# Side-chain changes in a minibinder for ThiS

Our target is the bacterial thiamine biosynthesis protein ThiS: MQLNDLNGKTTIKVAGEEVSVNASDSVKDTLKRLLEEKGIDSFTILVDGAEVASTSDLPETFADHEIEVQRYVKAG

Our starting design is a 72-residue minibinder: GLTRTFYFSEKYRPEWNGVKIDRVQLTADGDTATLRLYDENDNLVDTVTKPAAEKIPLVIGKDDYPFPLYPD

Predicted starting complex, target first:
């Protein structure tokens, strides 16, 4: 389920934080910027609860999708 | 088989044999796990196969990136 506010914004989750984005923003460009800002080196991407195997499977925008990025924690 | 996909942000991409790696896929199938390494143009750069109970370290440059075959 996607929730838009009155300003065309939606919320995604990045490394456990809720982040407000415009529903019409490019998913690829926005995630690239946010990951650099937050210093995230490696990660997984979930779209509507399903892990994404290729960037070609990403929706173009955030509209109508639940998007989450999870930081990969190095084990060992 | 179970497949996990891990991405690297542009600033932190590790190098593998001189090639910057954009994502890796980890597939577990029975007793065997396979790590596939892809560059930013979606080209397969290398494939590493090991017993499923082992970690597959991606050790390049100054940082180690161990990928567990069975994440938490």
């Amino acid at each position: 389920m996607q929730l838009n506010d009155l300003n065309g914004k939606t919320t995604i989750k990045v490394a456990g934080e809720e982040v407000s984005v415009n529903a019409s923003d490019s998913v690829k460009d926005t995630l690239k910027r946010l990951l650099e800002e937050k210093g995230i080196d490696s990660f997984t991407i979930l779209v509507d609860g399903a892990e994404v195997a290729s960037t070609s499977d990403l929706p173009e925008t955030f509209a109508d999708h639940e998007i989450e990025v999870q930081r990969y924690v190095k084990a060992g | 088989g179970l497949t996990r996909t891990f991405y690297f942000s542009e600033k932190y991409r590790p190098e593998w044999n001189g090639v910057k790696i954009d994502r890796v896929q980890l597939t577990a199938d029975g007793d065997t796990a396979t790590l596939r390494l892809y560059d930013e143009n979606d080209n397969l750069v290398d494939t590493v196969t090991k017993p499923a109970a082992e970690k597959i370290p991606l050790v390049i440059g100054k940082d180690d990136y161990p990928f567990p075959l069975y994440p938490d």

Let's get to know the site. The binder's first strand lies against the target strand running from S42 to I45 and reaches the target's E51 to T55. The binder loop that follows passes target I40 and D41 and approaches a helix carrying K32 and E36. To one side lies the target's tail, including Y72 to A75.

Every structure and outcome here comes from computational prediction of the interface, not from measurement. Each trial modifies the best design so far, which we'll call the reference.

## Trial 1: T5->Y, F6->T, Y12->F

In this binder, T5->Y, F6->T and Y12->F are predicted to reduce binding sharply. In the reference, binder T5 touches target E51 and A53, F6 rests against target T44 and Y72, and Y12 covers target G39 to D41. The variant has no reliable docked position, and we can't single out a cause.

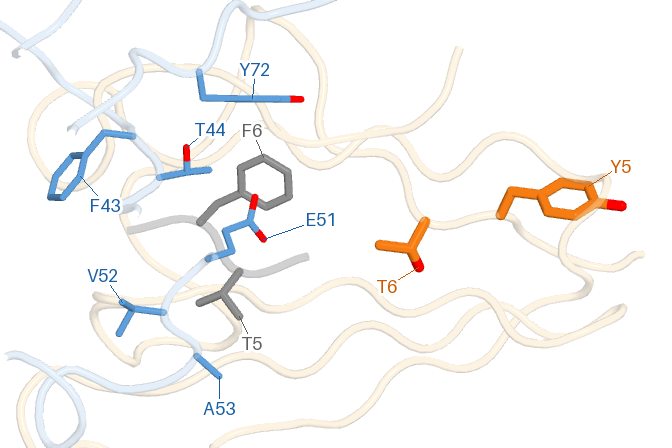
T5->Y and F6->T, overlaid on the reference pose, with old side chains gray, new ones orange, and target residues including T44, A53 and Y72 blue. Only one of the repeated predictions is pictured each time, with dashes for its possible hydrogen bonds; a bond that most other predictions lack is treated as absent in the text.

## Trial 2: R4->F, R23->E, Q25->M

The interface with R4->F, R23->E and Q25->M is predicted to be far worse than the reference's. Binder R4 normally forms a salt bridge with target E51, while R23 and Q25 hydrogen-bond to the backbone of target A53. None of the new side chains is a good hydrogen-bond donor, which may explain why the docking becomes uncertain.

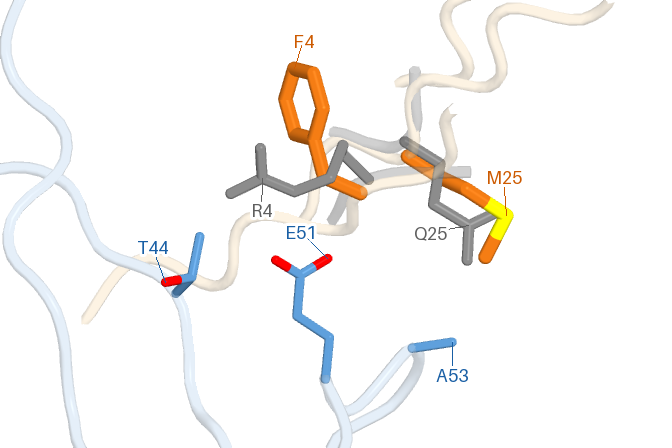
R4->F and Q25->M, overlaid on the reference pose beside target T44, E51 and A53.

## Trial 3: F8->R

With F8->R, the binder ranks far below the reference in predicted binding. The original ring lies against target S42, whereas the arginine variant cannot be placed with confidence. A flexible, charged chain is probably a poor substitute for that flat surface.

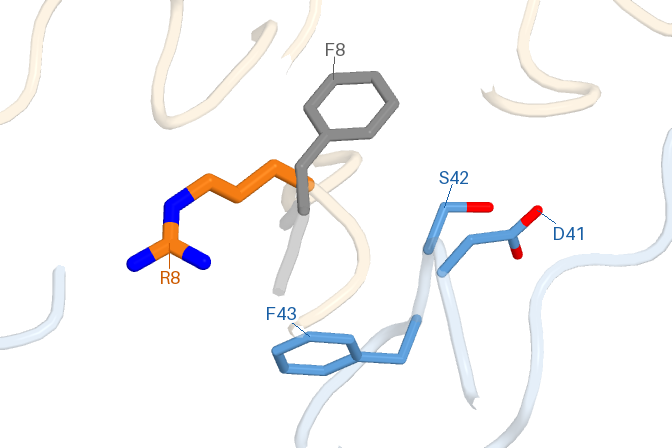
F8->R, overlaid on the reference pose beside target D41, S42 and F43.

## Trial 4: F6->W

For the F6->W variant, predicted affinity stays about level. Tryptophan leans on target T44 and Y72 just as phenylalanine does, so there seems to be room for a larger ring but little reward. We keep F6.

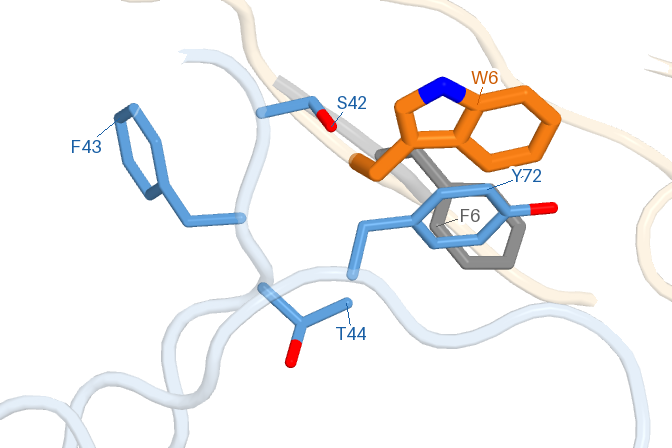
F6->W with target S42, F43, T44 and Y72.

## Trial 5: Q25->V, Y65->W, F67->R

Here's the takeaway for Q25->V, Y65->W and F67->R: predicted binding deteriorates badly. Valine cannot reproduce a side-chain hydrogen bond to target A53. Binder Y65 and F67 have no consistent target contact in the reference, though they might support the fold. Without a dependable model of this complex, both explanations stay open.

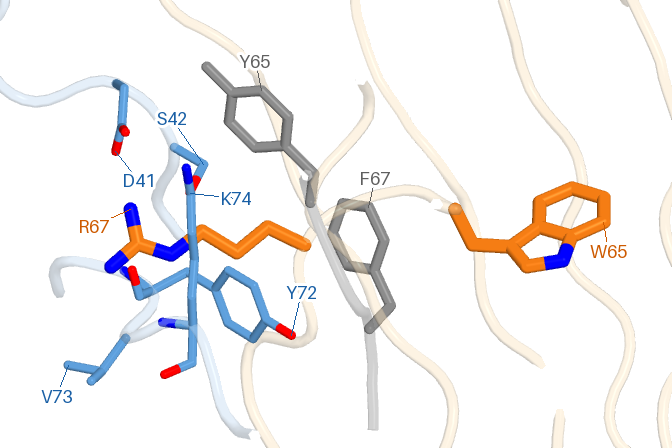
F67->R and Y65->W, overlaid on the reference pose near target S42, Y72 and K74.

## Trial 6: Y12->M

Honestly, the Y12->M mutant looks like a step backward in the prediction. Tyrosine lies across target G39, I40 and D41; with methionine, the binder's placement is unclear. A broad ring may cover that loop better than a slender chain.

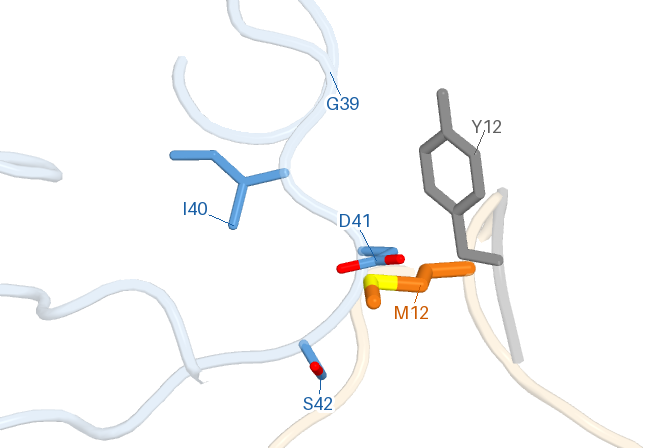
Y12->M, overlaid on the reference pose beside target G39 to S42.

## Trial 7: T3->N, T5->R, D64->Y

Together, T3->N, T5->R and D64->Y reduce predicted binding. Binder T3 only grazes target E51 and binder D64 has no regular partner, but T5 makes a backbone hydrogen bond to target E51 and touches target A53. That makes position 5 a suspect, although the variant's geometry is too uncertain to confirm it.

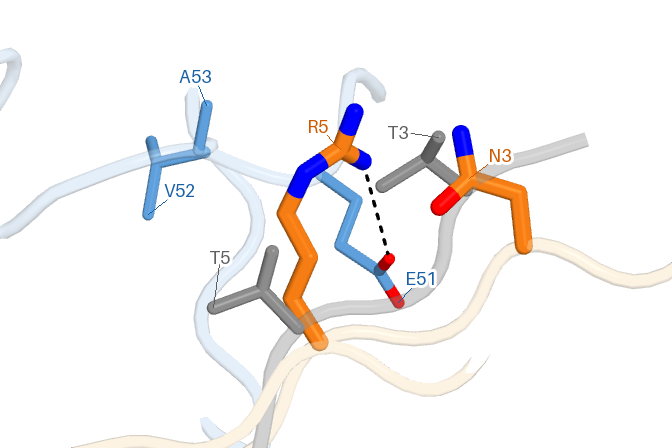
T5->R and T3->N with target E51, V52 and A53.

## Trial 8: E10->L, Y65->R

With E10->L and Y65->R, the computed interface is likely worse than the reference's. Binder E10 pairs with target K32 while sitting near the like-charged E36. Leucine removes attraction and repulsion alike, and no convincing complex emerges. Perhaps the attraction matters more, or perhaps binder position 65 acts indirectly.

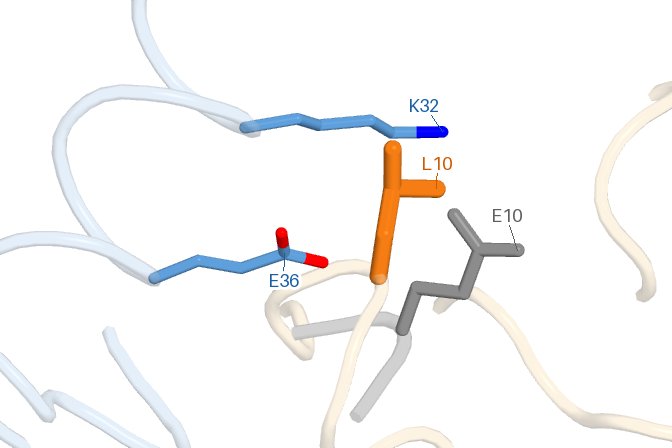
E10->L with target K32 and E36.

## Trial 9: R4->L, K55->R, P66->D

With R4->L, K55->R and P66->D, the design is expected to rank far below the reference as a binder. Leucine cannot keep the salt bridge to target E51, while binder K55 and P66 have no lasting contacts to lose. The missing charge pair is a plausible cause, but the docking is unresolved.

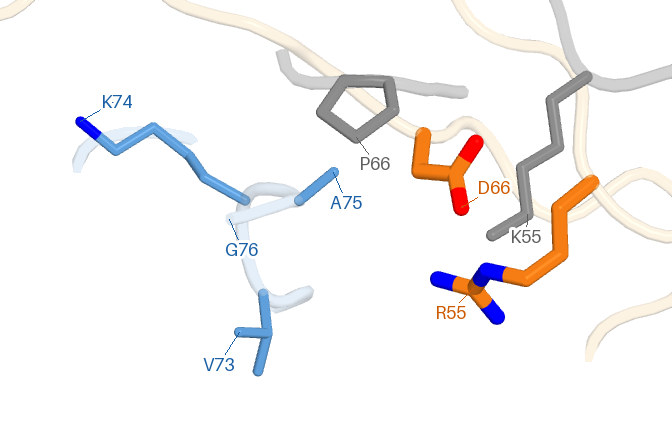
P66->D and K55->R with target V73 to G76.

## Trial 10: Y7->H, F8->L, K55->R

For the variant with Y7->H, F8->L and K55->R, predicted affinity falls steeply. Binder Y7 nestles against target F43, I45 and T55, F8 covers target S42, and K55 has no steady partner. Shrinking two neighboring aromatic side chains may strip away central packing, though we have no trustworthy pose to inspect.

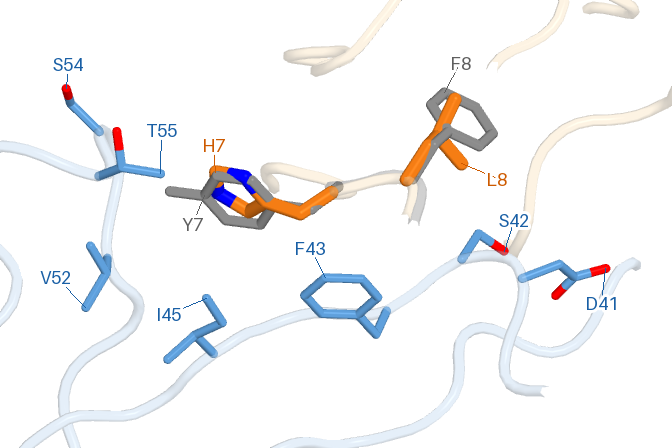
Y7->H and F8->L, overlaid on the reference pose near target S42, F43, I45 and T55.

## Trial 11: F6->H, Y7->F

The takeaway for F6->H and Y7->F is that predicted binding improves. Binder H6 keeps target Y72 but loses T44. Binder F7 retains the backbone pairing with target F43 and the packing against F43, I45 and T55. It also packs against target V52 and S54, whose backbone tyrosine had hydrogen-bonded.

Burying a hydroxyl means stripping away its water, so this pocket may prefer a plain ring, though neither change is tested alone. Both enter the new reference.

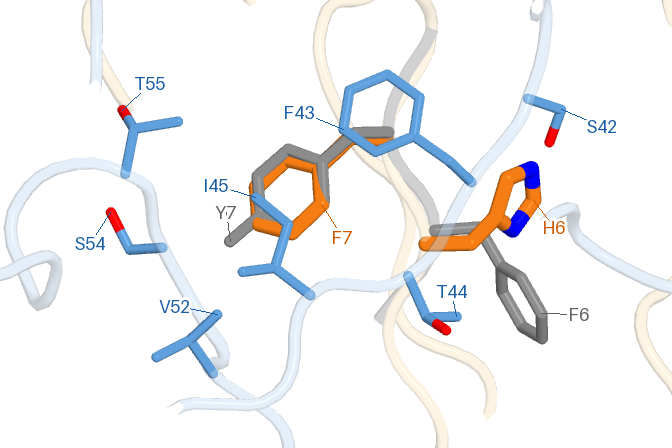
Y7->F and F6->H with target residues including F43, T44, I45, V52 and S54.

## Trial 12: E10->H, L69->F

Frankly, the mutant with E10->H and L69->F looks like a setback in modelled binding. Histidine cannot replace glutamate's salt bridge to target K32, and binder L69 has no persistent target contact. The pose is doubtful, but as in trial 8, a decline accompanies the loss of this acid.

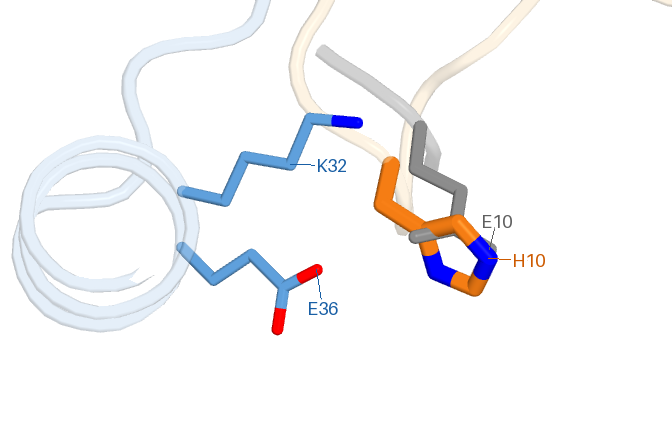
E10->H with target K32 and E36.

## Trial 13: H6->F, Y70->I, D72->Q

In this binder, H6->F, Y70->I and D72->Q boost predicted binding. The restored F6 touches target Y72, as histidine did. Binder I70 gives up a glancing contact with that tyrosine, and binder position 72 has no stable target contact before or after.

Elsewhere, binder D64 gains a backbone hydrogen bond with target A75, binder D63 approaches the like-charged target D41, and binder D42 loses a hydrogen bond to target S54. These mixed shifts don't clearly explain the gain. All three changes carry forward.

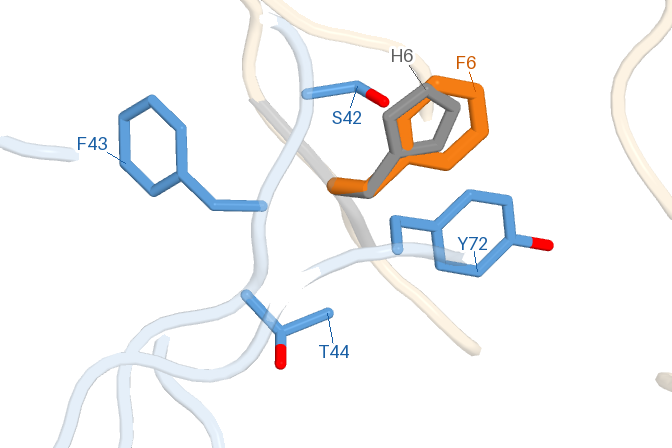
H6->F with target S42, F43, T44 and Y72.

## Trial 14: S9->T

The predicted interface for S9->T is about as good as the reference's. Threonine preserves the hydrogen bonds to the backbone of target I40 and D41 and adds packing against target L35 and D41. Binder K11 and Y12 also pick up target E36 and G39, respectively. The extra contacts bring no evident benefit, so S9 stays.

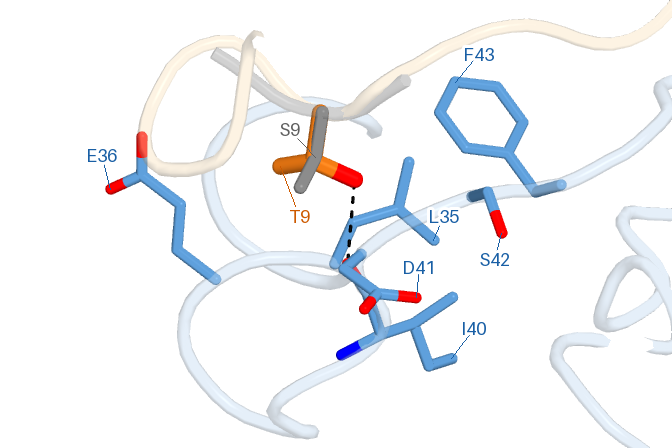
S9->T with target residues including L35, I40 and D41.

## Trial 15: D64->P

With D64->P, the binder is predicted to rank far above the reference. Proline keeps the backbone hydrogen bond with target A75 and now packs against that residue too. Binder P57 also reaches A75, while binder R23 loses its packing against target S54. Proline restricts backbone motion, so it may hold this strand in a shape that suits the target's tail. This becomes our reference.

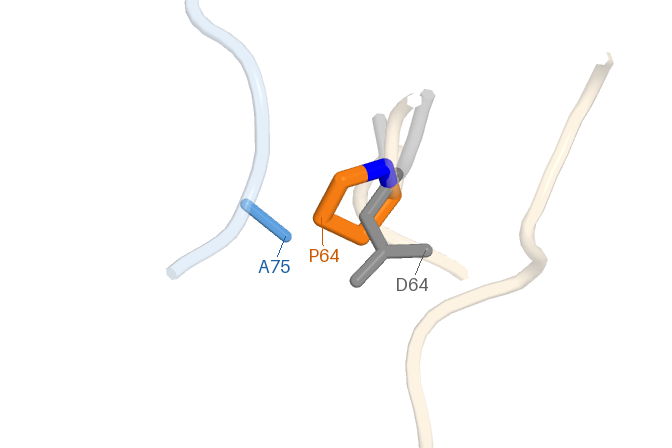
D64->P with target A75.

## Trial 16: P66->W

For the P66->W variant, computed affinity falls. Proline contacts target K74 and A75, but tryptophan keeps only A75. Binder P57 loses its contact with A75 and P64 its hydrogen bond there, although binder F6 gains target T44. The bulky ring probably unsettles the fit around the tail.

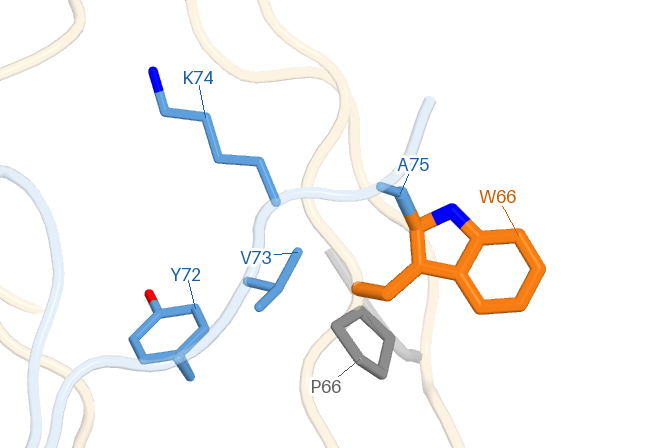
P66->W with target Y72 to A75.

## Trial 17: F8->V

Here's the takeaway for F8->V: modelled binding deteriorates greatly. Valine gives up the packing against target S42 and merely brushes D41 and F43. Along the strand, binder R4 loses its packing against target E51, and T5 its backbone hydrogen bond there. Taken with trial 3, this suggests that the ring helps seat the whole strand.

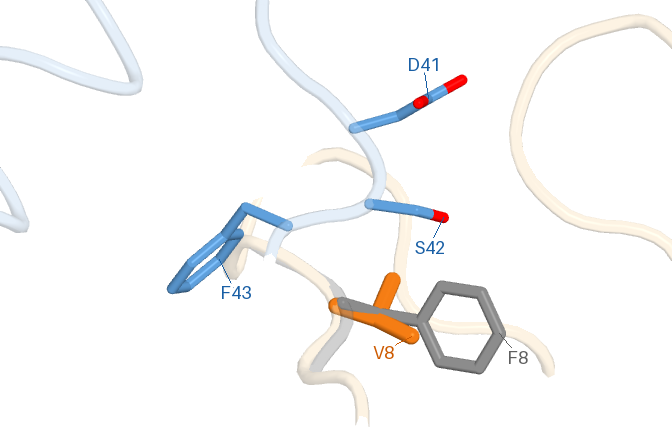
F8->V with target D41, S42 and F43.

## Trial 18: A53->K, P57->A

Honestly, the binder with A53->K and P57->A looks like a big step backward in predicted binding. Its position 53 has no steady target contact either way, but alanine at 57 loses target A75. Binder Y65 also leaves target S42. New contacts from binder F6 to target T44 and binder P66 to target Y72 apparently don't compensate. Losing proline's packing and rigidity may matter, though the lysine could contribute.

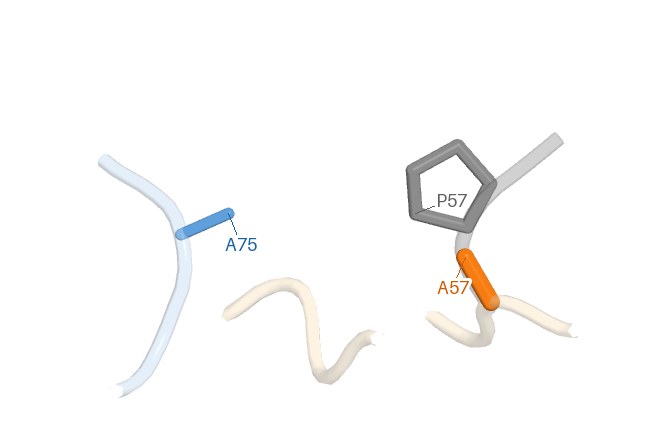
P57->A with target A75.

## Trial 19: F7->S, D63->K

In this binder, F7->S and D63->K are expected to reduce binding severely. Serine is too small to fill the pocket around target F43, I45 and V52. Lysine at 63 reverses a charge that pairs with target K74, though it might ease repulsion from target D41. Either change could be responsible, and the complex cannot be modelled reliably.

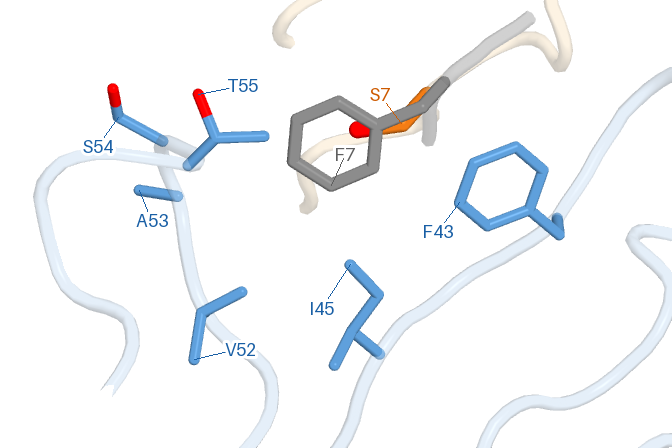
F7->S, overlaid on the reference pose near target F43, I45, V52 and T55.

## What ThiS wants from a binder

The best design overall comes from trial 15: GLTRTFFFSEKYRPEWNGVKIDRVQLTADGDTATLRLYDENDNLVDTVTKPAAEKIPLVIGKDPYPFPLIPQ

It carries Y7->F, D64->P, Y70->I and D72->Q, with position 6 back at phenylalanine. Its interface is confidently modelled, and its predicted binding is far better than the starting design's.

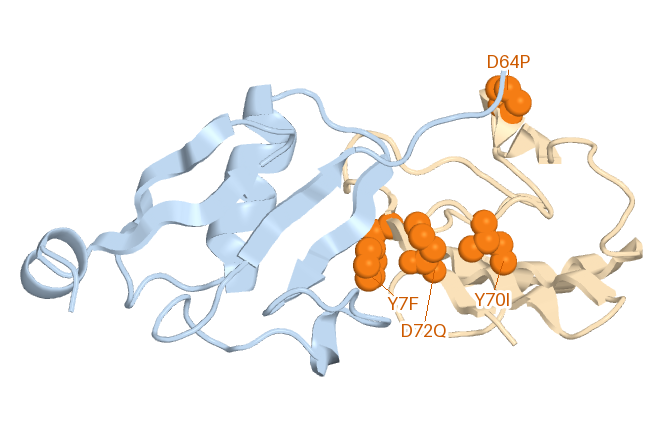
The whole final complex, with the target pale blue, the binder pale orange and side chains that differ from the start as orange spheres.

The predictions favor an aromatic core on the binder's first strand: phenylalanine at 7 in the pocket around target F43 and I45, phenylalanine at 8 over target S42, and a ring at the more tolerant position 6 against target Y72. In the next loop, they favor serine or threonine at 9 to bond to the target backbone, and tyrosine over methionine at 12.

Around that core, the favored designs keep binder R4, E10 and D63 opposite target E51, K32 and K74, respectively, with binder T5 and R23 beside target A53, though that evidence comes from combined changes. At the target's tail, the predictions favor binder prolines at 64 and 66, and probably 57, gathered around A75.

They argue against small or charged replacements for the central rings, a bulky residue at 66, and changes that break the salt bridges.